# Editing a minibinder against a Vibrio DUF1214 domain-containing protein

The target was a DUF1214 domain-containing protein from Vibrio.

Target sequence: MSAIAKLIYDSEPQIEATSDVKQISNNQSLTYRITKAEAESDLWSIVIIDGQSDEIADGGQQLITNIDNMNFHRELDGSLLIKISKYRPGDVSATNWLQAPEGSFYLVKYVYL

Starting binder sequence: QIEYYFRFFRRILRAFLKLLRKEKTEAVEEFAKFYEEKDPREFNLREVKEVLKIVEKFAKVVKKNKELKVAYEALKKILKKLIKKLKEEED

Folding the sequences together gives this model.
Amino acid sequence: MSAIAKLIYDSEPQIEATSDVKQISNNQSLTYRITKAEAESDLWSIVIIDGQSDEIADGGQQLITNIDNMNFHRELDGSLLIKISKYRPGDVSATNWLQAPEGSFYLVKYVYL
Amino acid sequence: QIEYYFRFFRRILRAFLKLLRKEKTEAVEEFAKFYEEKDPREFNLREVKEVLKIVEKFAKVVKKNKELKVAYEALKKILKKLIKKLKEEED
Repeated sequence: MSAIAKLIYDSEPQIEATSDVKQISNNQSLTYRITKAEAESDLWSIVIIDGQSDEIADGGQQLITNIDNMNFHRELDGSLLIKISKYRPGDVSATNWLQAPEGSFYLVKYVYL
Repeated sequence: QIEYYFRFFRRILRAFLKLLRKEKTEAVEEFAKFYEEKDPREFNLREVKEVLKIVEKFAKVVKKNKELKVAYEALKKILKKLIKKLKEEED
């Protein structure tokens, strides 16, 4: 078995959390909170899924990973607030933003073991 | 730190390859040369760019599986970050 084949046996991403289905208007936003401990854990991705198609939502910002952990805006308690809105925020929330699609959506958090 | 990015690269790449193998069994062999003779800690700039080119070949295949698409997008993101960081270290 090649070295690459050995490495891929135990590495399937796992769903850690899935949100309820949501829908927002053009001027609304939602916030998804990640605690300090969760934000600083091992590798994760959070993706926004179109609630109708069950596929990754279309848009300019569909995925956040803790690859950018040093660039996230953090709350005083160290938590990370991910803002979900149809338009890019004009403030520091833009560093922690997922673009909501026109219809319904939900979020999935994957962890990579 | 560059080691931090390489740790994430390796984990995302493994997840991507496991899922890619399910959709296209022989595709993982295009990545074999990046593991067999290399210290697992680091890739150089040329190698990271080459991995990105190979990953992008599978843009259509990844549409067939949501988890594969997620891993693909994360992998492209980390490879682009690595390229930027490795170029900065050359300066």

All structures and binding effects described here, however plausible, were computed rather than measured.

## Design 1: K22S

Replacing K22 in the binder's first helix with serine left the design about as likely to bind as the start, by the model. The lysine had formed a salt bridge with E12 in a target loop, whereas the short, neutral serine made no lasting contact. This suggested that the ion pair contributed little, as is common when water competes for both charges. The starting sequence remained the current lead.

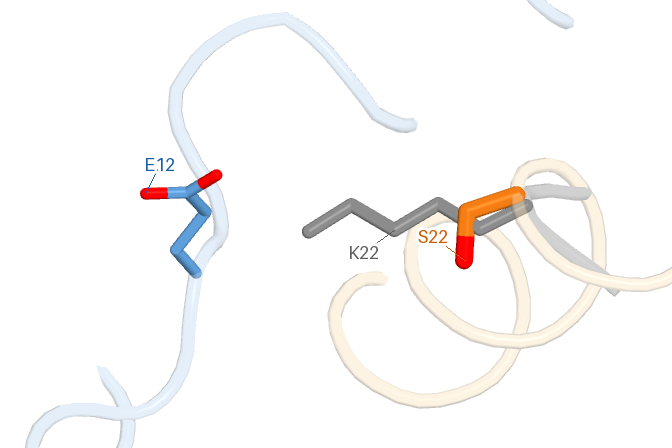
K22S is shown with the old side chain in gray, the new one in orange and target E12 in blue. These views use one predicted model apiece and draw its polar contacts as dashes; the text counts only contacts that most of the models share.

## Design 2: L17N

The edit L17N, also in helix 1, made no real difference to the predicted likelihood of binding and was not kept. Leucine had rested against I4 and I8 on the helix near the target's N terminus. Asparagine, similar in size but polar, held neither isoleucine steadily. Although leucine suited that hydrophobic surface chemically, the design did not appear to depend on it.

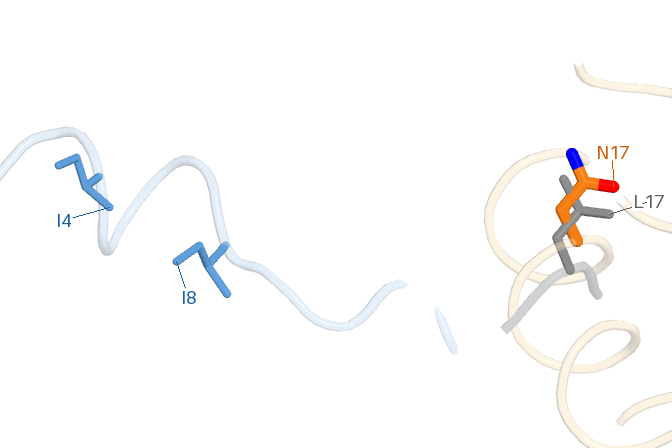
Binder edit L17N is shown beside target I4 and I8.

## Design 3: K22R

With K22R, the model found binding about as likely as for the current lead. Arginine preserved both the positive charge and the salt bridge to target E12, so one long basic side chain simply stood in for another. The lead kept its lysine.

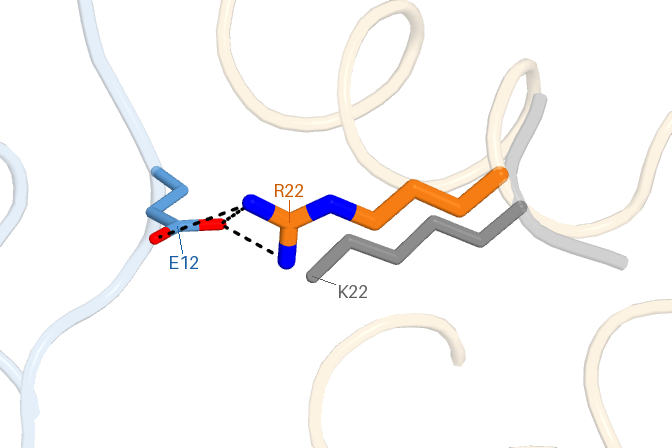
The K22R site is drawn with target E12.

## Design 4: L17I

L17I left the modelled chance of binding essentially unchanged and was set aside. Isoleucine is as hydrophobic as leucine but branches closer to the backbone, and it did not maintain leucine's contacts with target I4 and I8. Binder Y35 also lost its contact with I4. A polar and a nonpolar replacement had now both given up this packing without an evident cost.

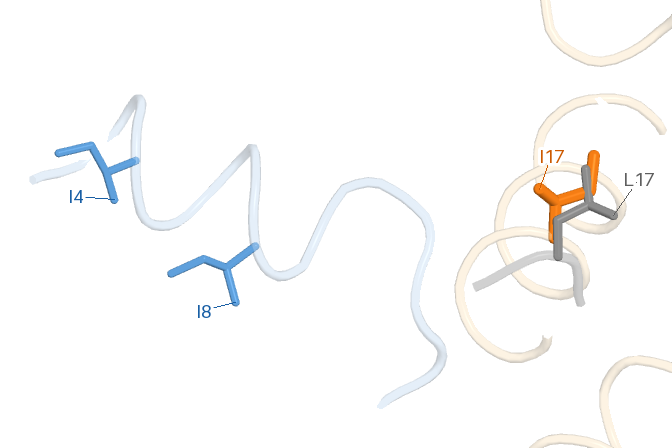
L17I appears alongside target residues I4 and I8.

## Design 5: F31E

Putting glutamate in place of F31, in binder helix 2, made the design neither more nor less likely to bind, by the model. The phenylalanine had only grazed target I4, and glutamate found no stable partner. Elsewhere, binder A15 lost contact with target P13, and binder L17 and K18 lost contact with target I8. These losses were apparently tolerable, but the edit offered no gain and was not carried forward.

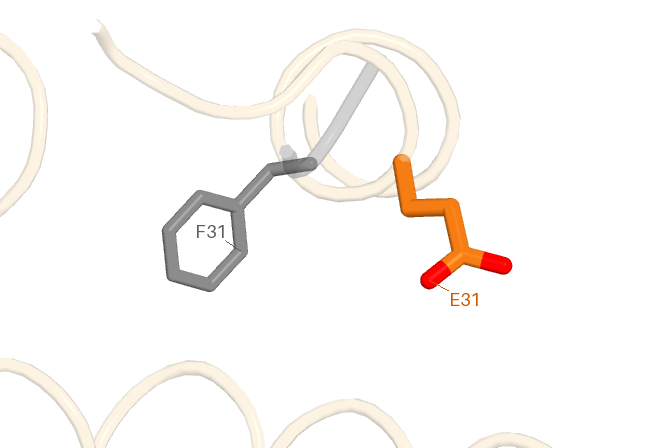
F31E is shown with the old binder laid onto the new pose and no target residue near enough to draw.

## Design 6: A74V

A74V, in binder helix 4, made the design far more likely to bind, by the model. Alanine had made only glancing contact with target S45, L63, I67 and Y112. Valine, with its additional methyl groups, settled against target L43 in a loop and L63 in a strand. Binder K77 also gained packing with target I67, and binder K18 with target S11, while binder Y5 lost its contact with I67.

The likely explanation was that alanine had left a hydrophobic space underfilled. Filling such a space buries nonpolar surface and tightens the fit, so a small residue that nearly reaches its hydrophobic neighbours can be a useful place to add carbon. This design became the current lead.

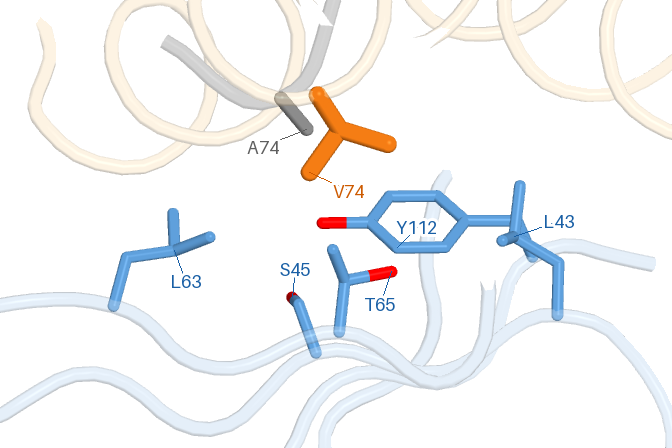
A74V is shown among target L43, S45, L63, T65 and Y112.

## Design 7: K22E

Reversing a charge with K22E gave a design that the model considered about as likely to bind as the new lead. The salt bridge to target E12 disappeared, and glutamate formed nothing steady in its place. Binder K66 and I78 picked up contacts with target I56 and L43, respectively, while binder F8 let go of target I67, and binder L17 and K18 of target I8.

Removing, conserving and reversing the charge had all been neutral, which argued that position 22 carried little of the interface. The edit was not retained.

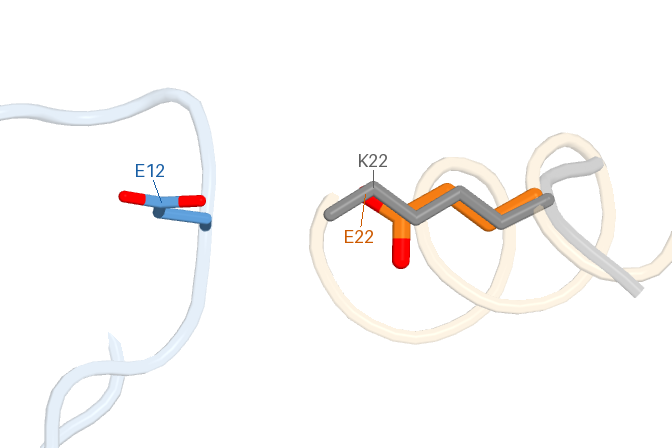
The close-up shows K22E and target E12.

## Design 8: K69D

Predicted binding was about equally likely after K69D, in helix 4. Lysine had lain against target I56, and aspartate did the same despite its shorter length and opposite charge. Nearby, binder K66 exchanged a hydrogen bond to the backbone of target D54 for one to target Y106. Since position 69 met an uncharged side chain, the sign of its own charge may have mattered little. The current lead stayed as it was.

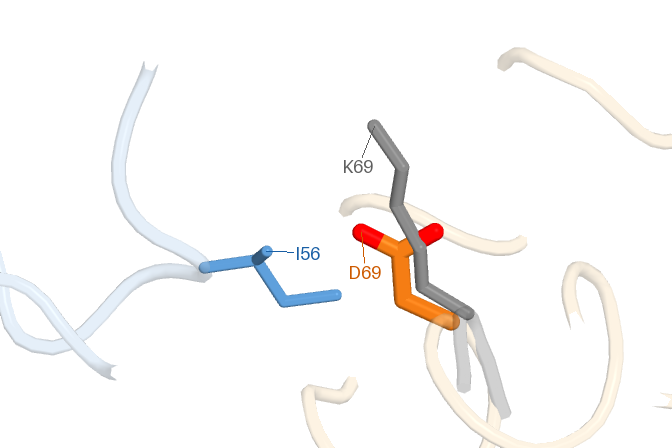
K69D is pictured next to target I56.

## Design 9: F31S

The model saw no appreciable change in the likelihood of binding with F31S, and the edit was dropped. Serine gave up the phenylalanine's faint contact with target I4 and made no steady one of its own. Together with F31E, this suggested that the aromatic ring was not needed for recognizing the target.

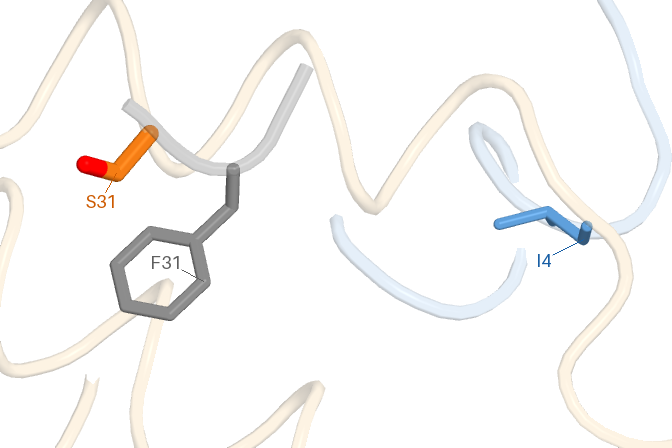
F31S is drawn together with target I4.

## Design 10: A71I

A71I, in helix 4, made the design less likely to bind than the current lead, by the model. Alanine had just brushed target Y112, whereas isoleucine pressed against both Y112 and P13. Other contacts appeared as well: binder Y5 met target I67, binder R11 hydrogen-bonded to the backbone of target Y112, and binder K66 hydrogen-bonded to target Y106.

These gains did not explain the decline. Possibly the bulky, branched side chain crowded a spot where only a small one fitted comfortably. Enlarging an alanine had helped at position 74, but the lesson did not transfer to this edit a turn away, and A71 was retained.

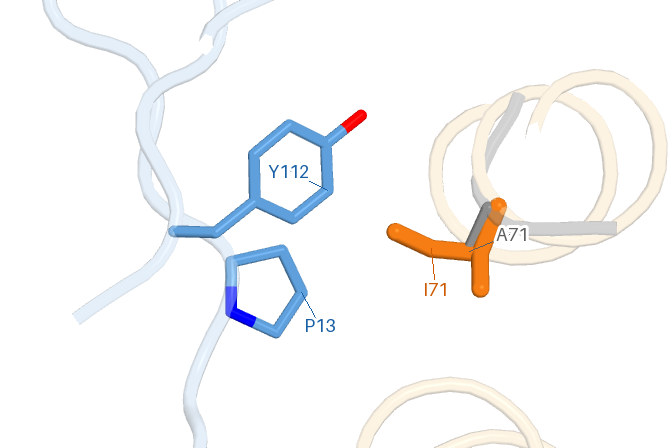
A71I is shown with target P13 and Y112.

## Design 11: I12F

Binding became far less likely, by the model, when I12 in helix 1 was changed to phenylalanine. Both side chains contacted target L43 and Y112. Elsewhere, binder Y4 gained a hydrogen bond to the backbone of target I67, while binder L17 and K18 lost their packing with target I8 and S11, respectively.

The contacts alone did not account for so large a drop. Position 12 shared target L43 with binder V74, so one reasonable inference was that a broad, rigid ring disturbed a closely fitted hydrophobic cluster. The current lead kept isoleucine.

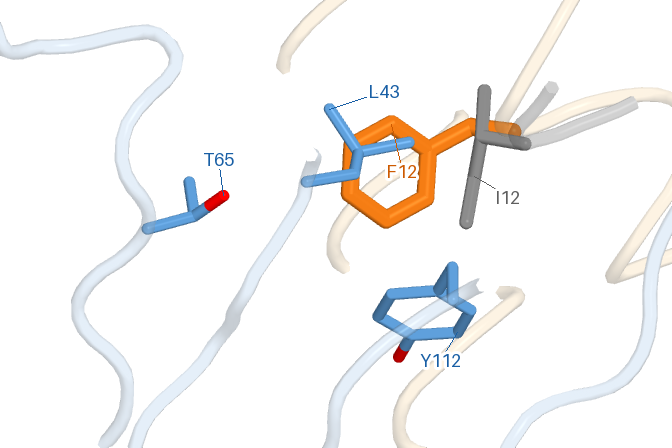
I12F appears with target L43, T65 and Y112.

## Design 12: A32Y

A32Y, in helix 2, left the computed likelihood of binding about where it had been. Alanine had been at the edge of contact with target I4, and tyrosine, for all its size, found no consistent hold on the target. Binder R10 gained contact with target L7 and binder I78 with target L43, while binder K18 lost target S11. There seemed to be room for the ring but no use for it, and it was not adopted.

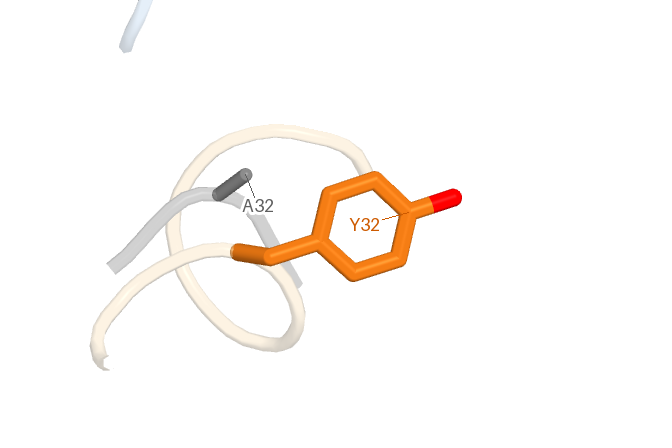
A32Y is shown with no target residue close enough to be included.

## Design 13: Y35F

The design carrying Y35F, in helix 2, was about as likely to bind as the current lead, by the model. Phenylalanine preserved tyrosine's packing against target I4 and L7, indicating that this contact did not need the hydroxyl group. Binder Y5 gained contact with target I67, and binder K18 lost its hydrogen bond to the backbone of target Y9. Tyrosine stayed in the lead.

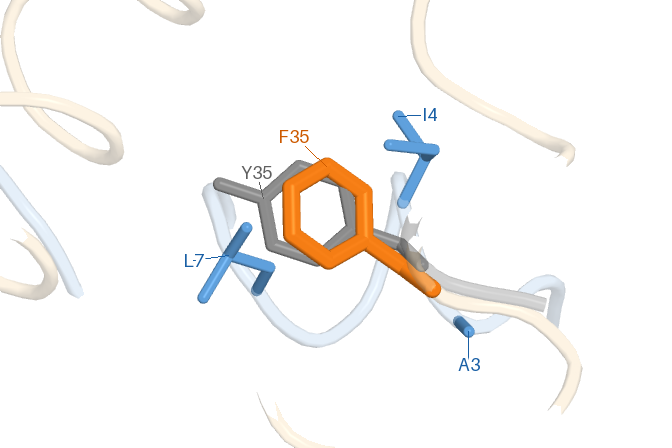
Y35F is viewed beside target A3, I4 and L7.

## Design 14: R7H

Changing R7 in helix 1 to histidine had little effect on how likely the model found binding. In the current lead, arginine formed a salt bridge with D42 in a target loop, and histidine replaced this with a hydrogen bond to the same residue. Either a polar contact sufficed or the interaction contributed little, and this edit could not distinguish the two. It was not carried forward.

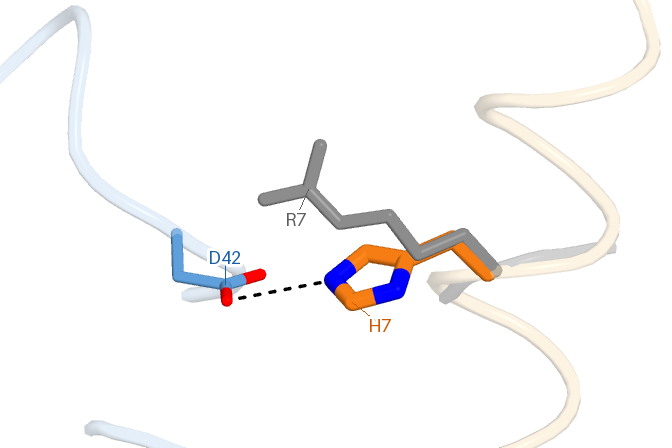
R7H is shown near target D42.

## Design 15: Y35R

Y35R produced no clear shift in the predicted chance of binding, so the lead was unchanged. Unlike phenylalanine, arginine abandoned the packing with target I4 and L7 and made no persistent contact. Even the ring at position 35 therefore appeared dispensable. With the edits at binder positions 17, 31 and 32, this pointed to the target's N-terminal helix as a forgiving part of the site.

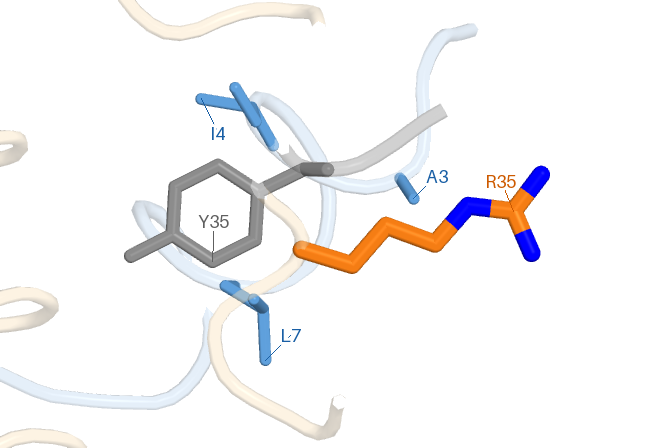
Target A3, I4 and L7 are drawn with the Y35R edit.

## Design 16: E67L

By the model, E67L in helix 4 made binding less likely. Glutamate had both leaned against target Y110, on a strand, and formed a hydrogen bond with it. Leucine kept the packing, but its side chain could not hydrogen-bond. Binder K18 also lost its contact with target I8 and its hydrogen bond to the backbone of target Y9.

A tyrosine offers a polar hydroxyl as well as a ring, and glutamate may have suited that combination better than a purely nonpolar residue. The changes around K18 could also have contributed. The lead retained E67.

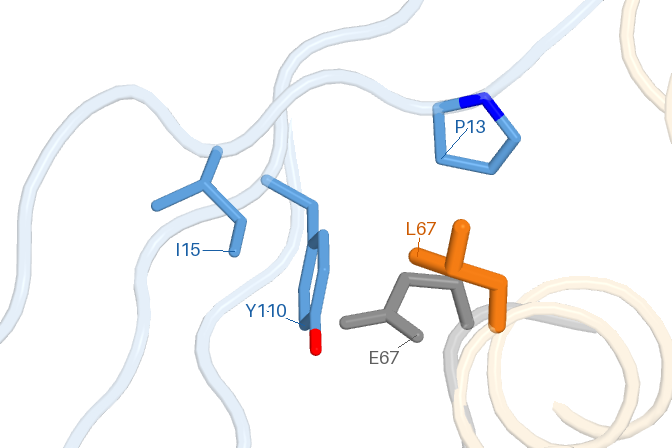
E67L is displayed with target P13, I15 and Y110.

## Design 17: F8Q

With F8Q in helix 1, the design was more likely to bind, by the model. Glutamine lay against target L43 and I67, as phenylalanine had. The differences appeared elsewhere along the helix: binder Y4 and Y5 gained packing with target I67, and binder R11 with target Y112, while binder K18 lost contact with target S11.

Glutamine can pack through its methylene groups while leaving its amide available to water. Its slimmer, more flexible shape may have let neighbouring residues settle against the target's loops. This design became the current lead, carrying both A74V and F8Q.

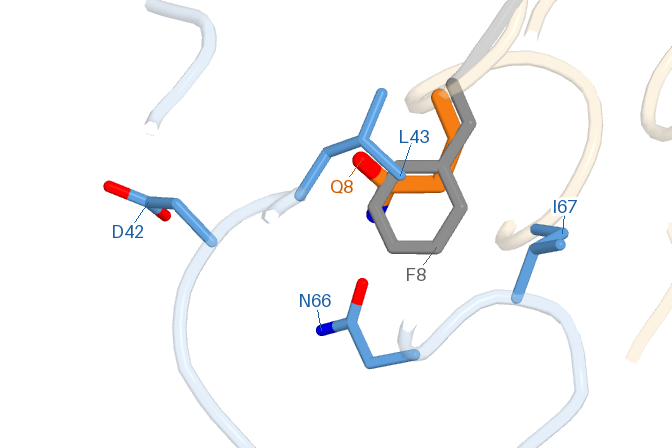
F8Q is shown amid target D42, L43, N66 and I67.

## Design 18: R21K

After R21K in helix 1, the modelled likelihood of binding was much the same as for the current lead. Arginine and lysine each only skimmed target I8. The exchange conserved the charge at a position with little part in the interface, and it was not kept.

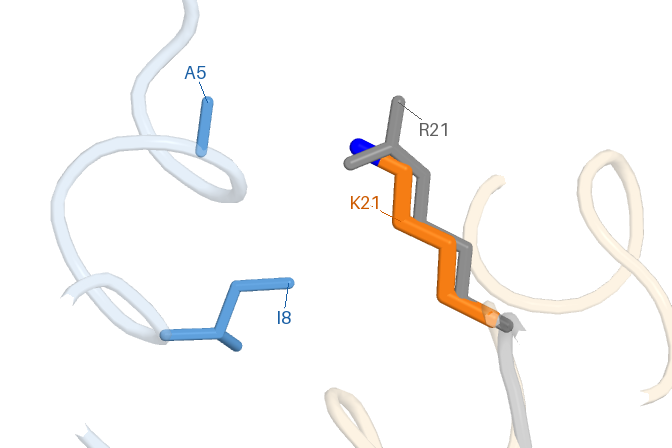
R21K is pictured with target A5 and I8.

## The resulting binder

The best design overall was design 17, which combined A74V and F8Q. By the model, it was far more likely to bind than the starting sequence, and its interface was predicted with confidence.

Final binder sequence: QIEYYFRQFRRILRAFLKLLRKEKTEAVEEFAKFYEEKDPREFNLREVKEVLKIVEKFAKVVKKNKELKVAYEVLKKILKKLIKKLKEEED

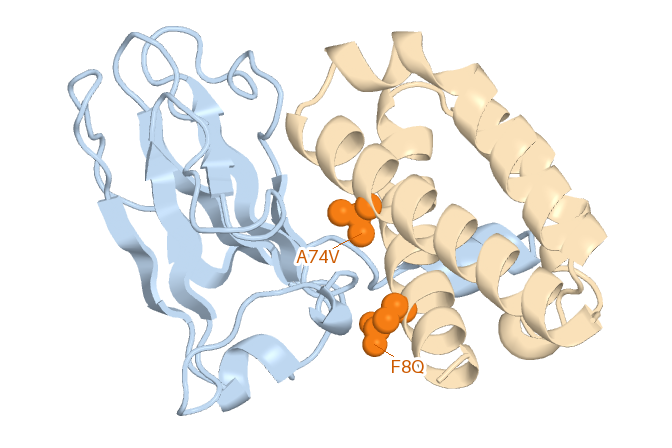
The whole final complex is shown with the target in pale blue, the binder in pale orange and the side chains changed by F8Q and A74V as orange spheres.

## What the predictions favored for this target

The predictions favored a close fit of binder helices 1 and 4 against the hydrophobic surface formed by target L43, L63, I67 and Y112. Binder position 74 did much better with valine, a compact hydrophobic residue that reached L43 and L63, than with alanine. Position 12 favored aliphatic isoleucine, position 8 flexible glutamine, and position 71 small alanine. At binder position 67, glutamate was preferred, plausibly as a polar partner for target Y110, although only their packing persisted in the final structure.

Other binder residues supported the modelled interface but were never edited, so their importance remained untested. Y4, Y5, A15, V70 and I78 supplied nonpolar packing, R11 formed a salt bridge with target D42, and K77 and K81 paired with target D68. In contrast, binder positions 7, 17, 21, 22, 31, 32, 35 and 69 tolerated the replacements tried without benefiting from them.

The predictions argued against phenylalanine at binder position 8 and especially at 12, against isoleucine at 71, and against leucine at 67. Added bulk or hydrophobicity helped only at position 74, where there seemed to be a space to fill.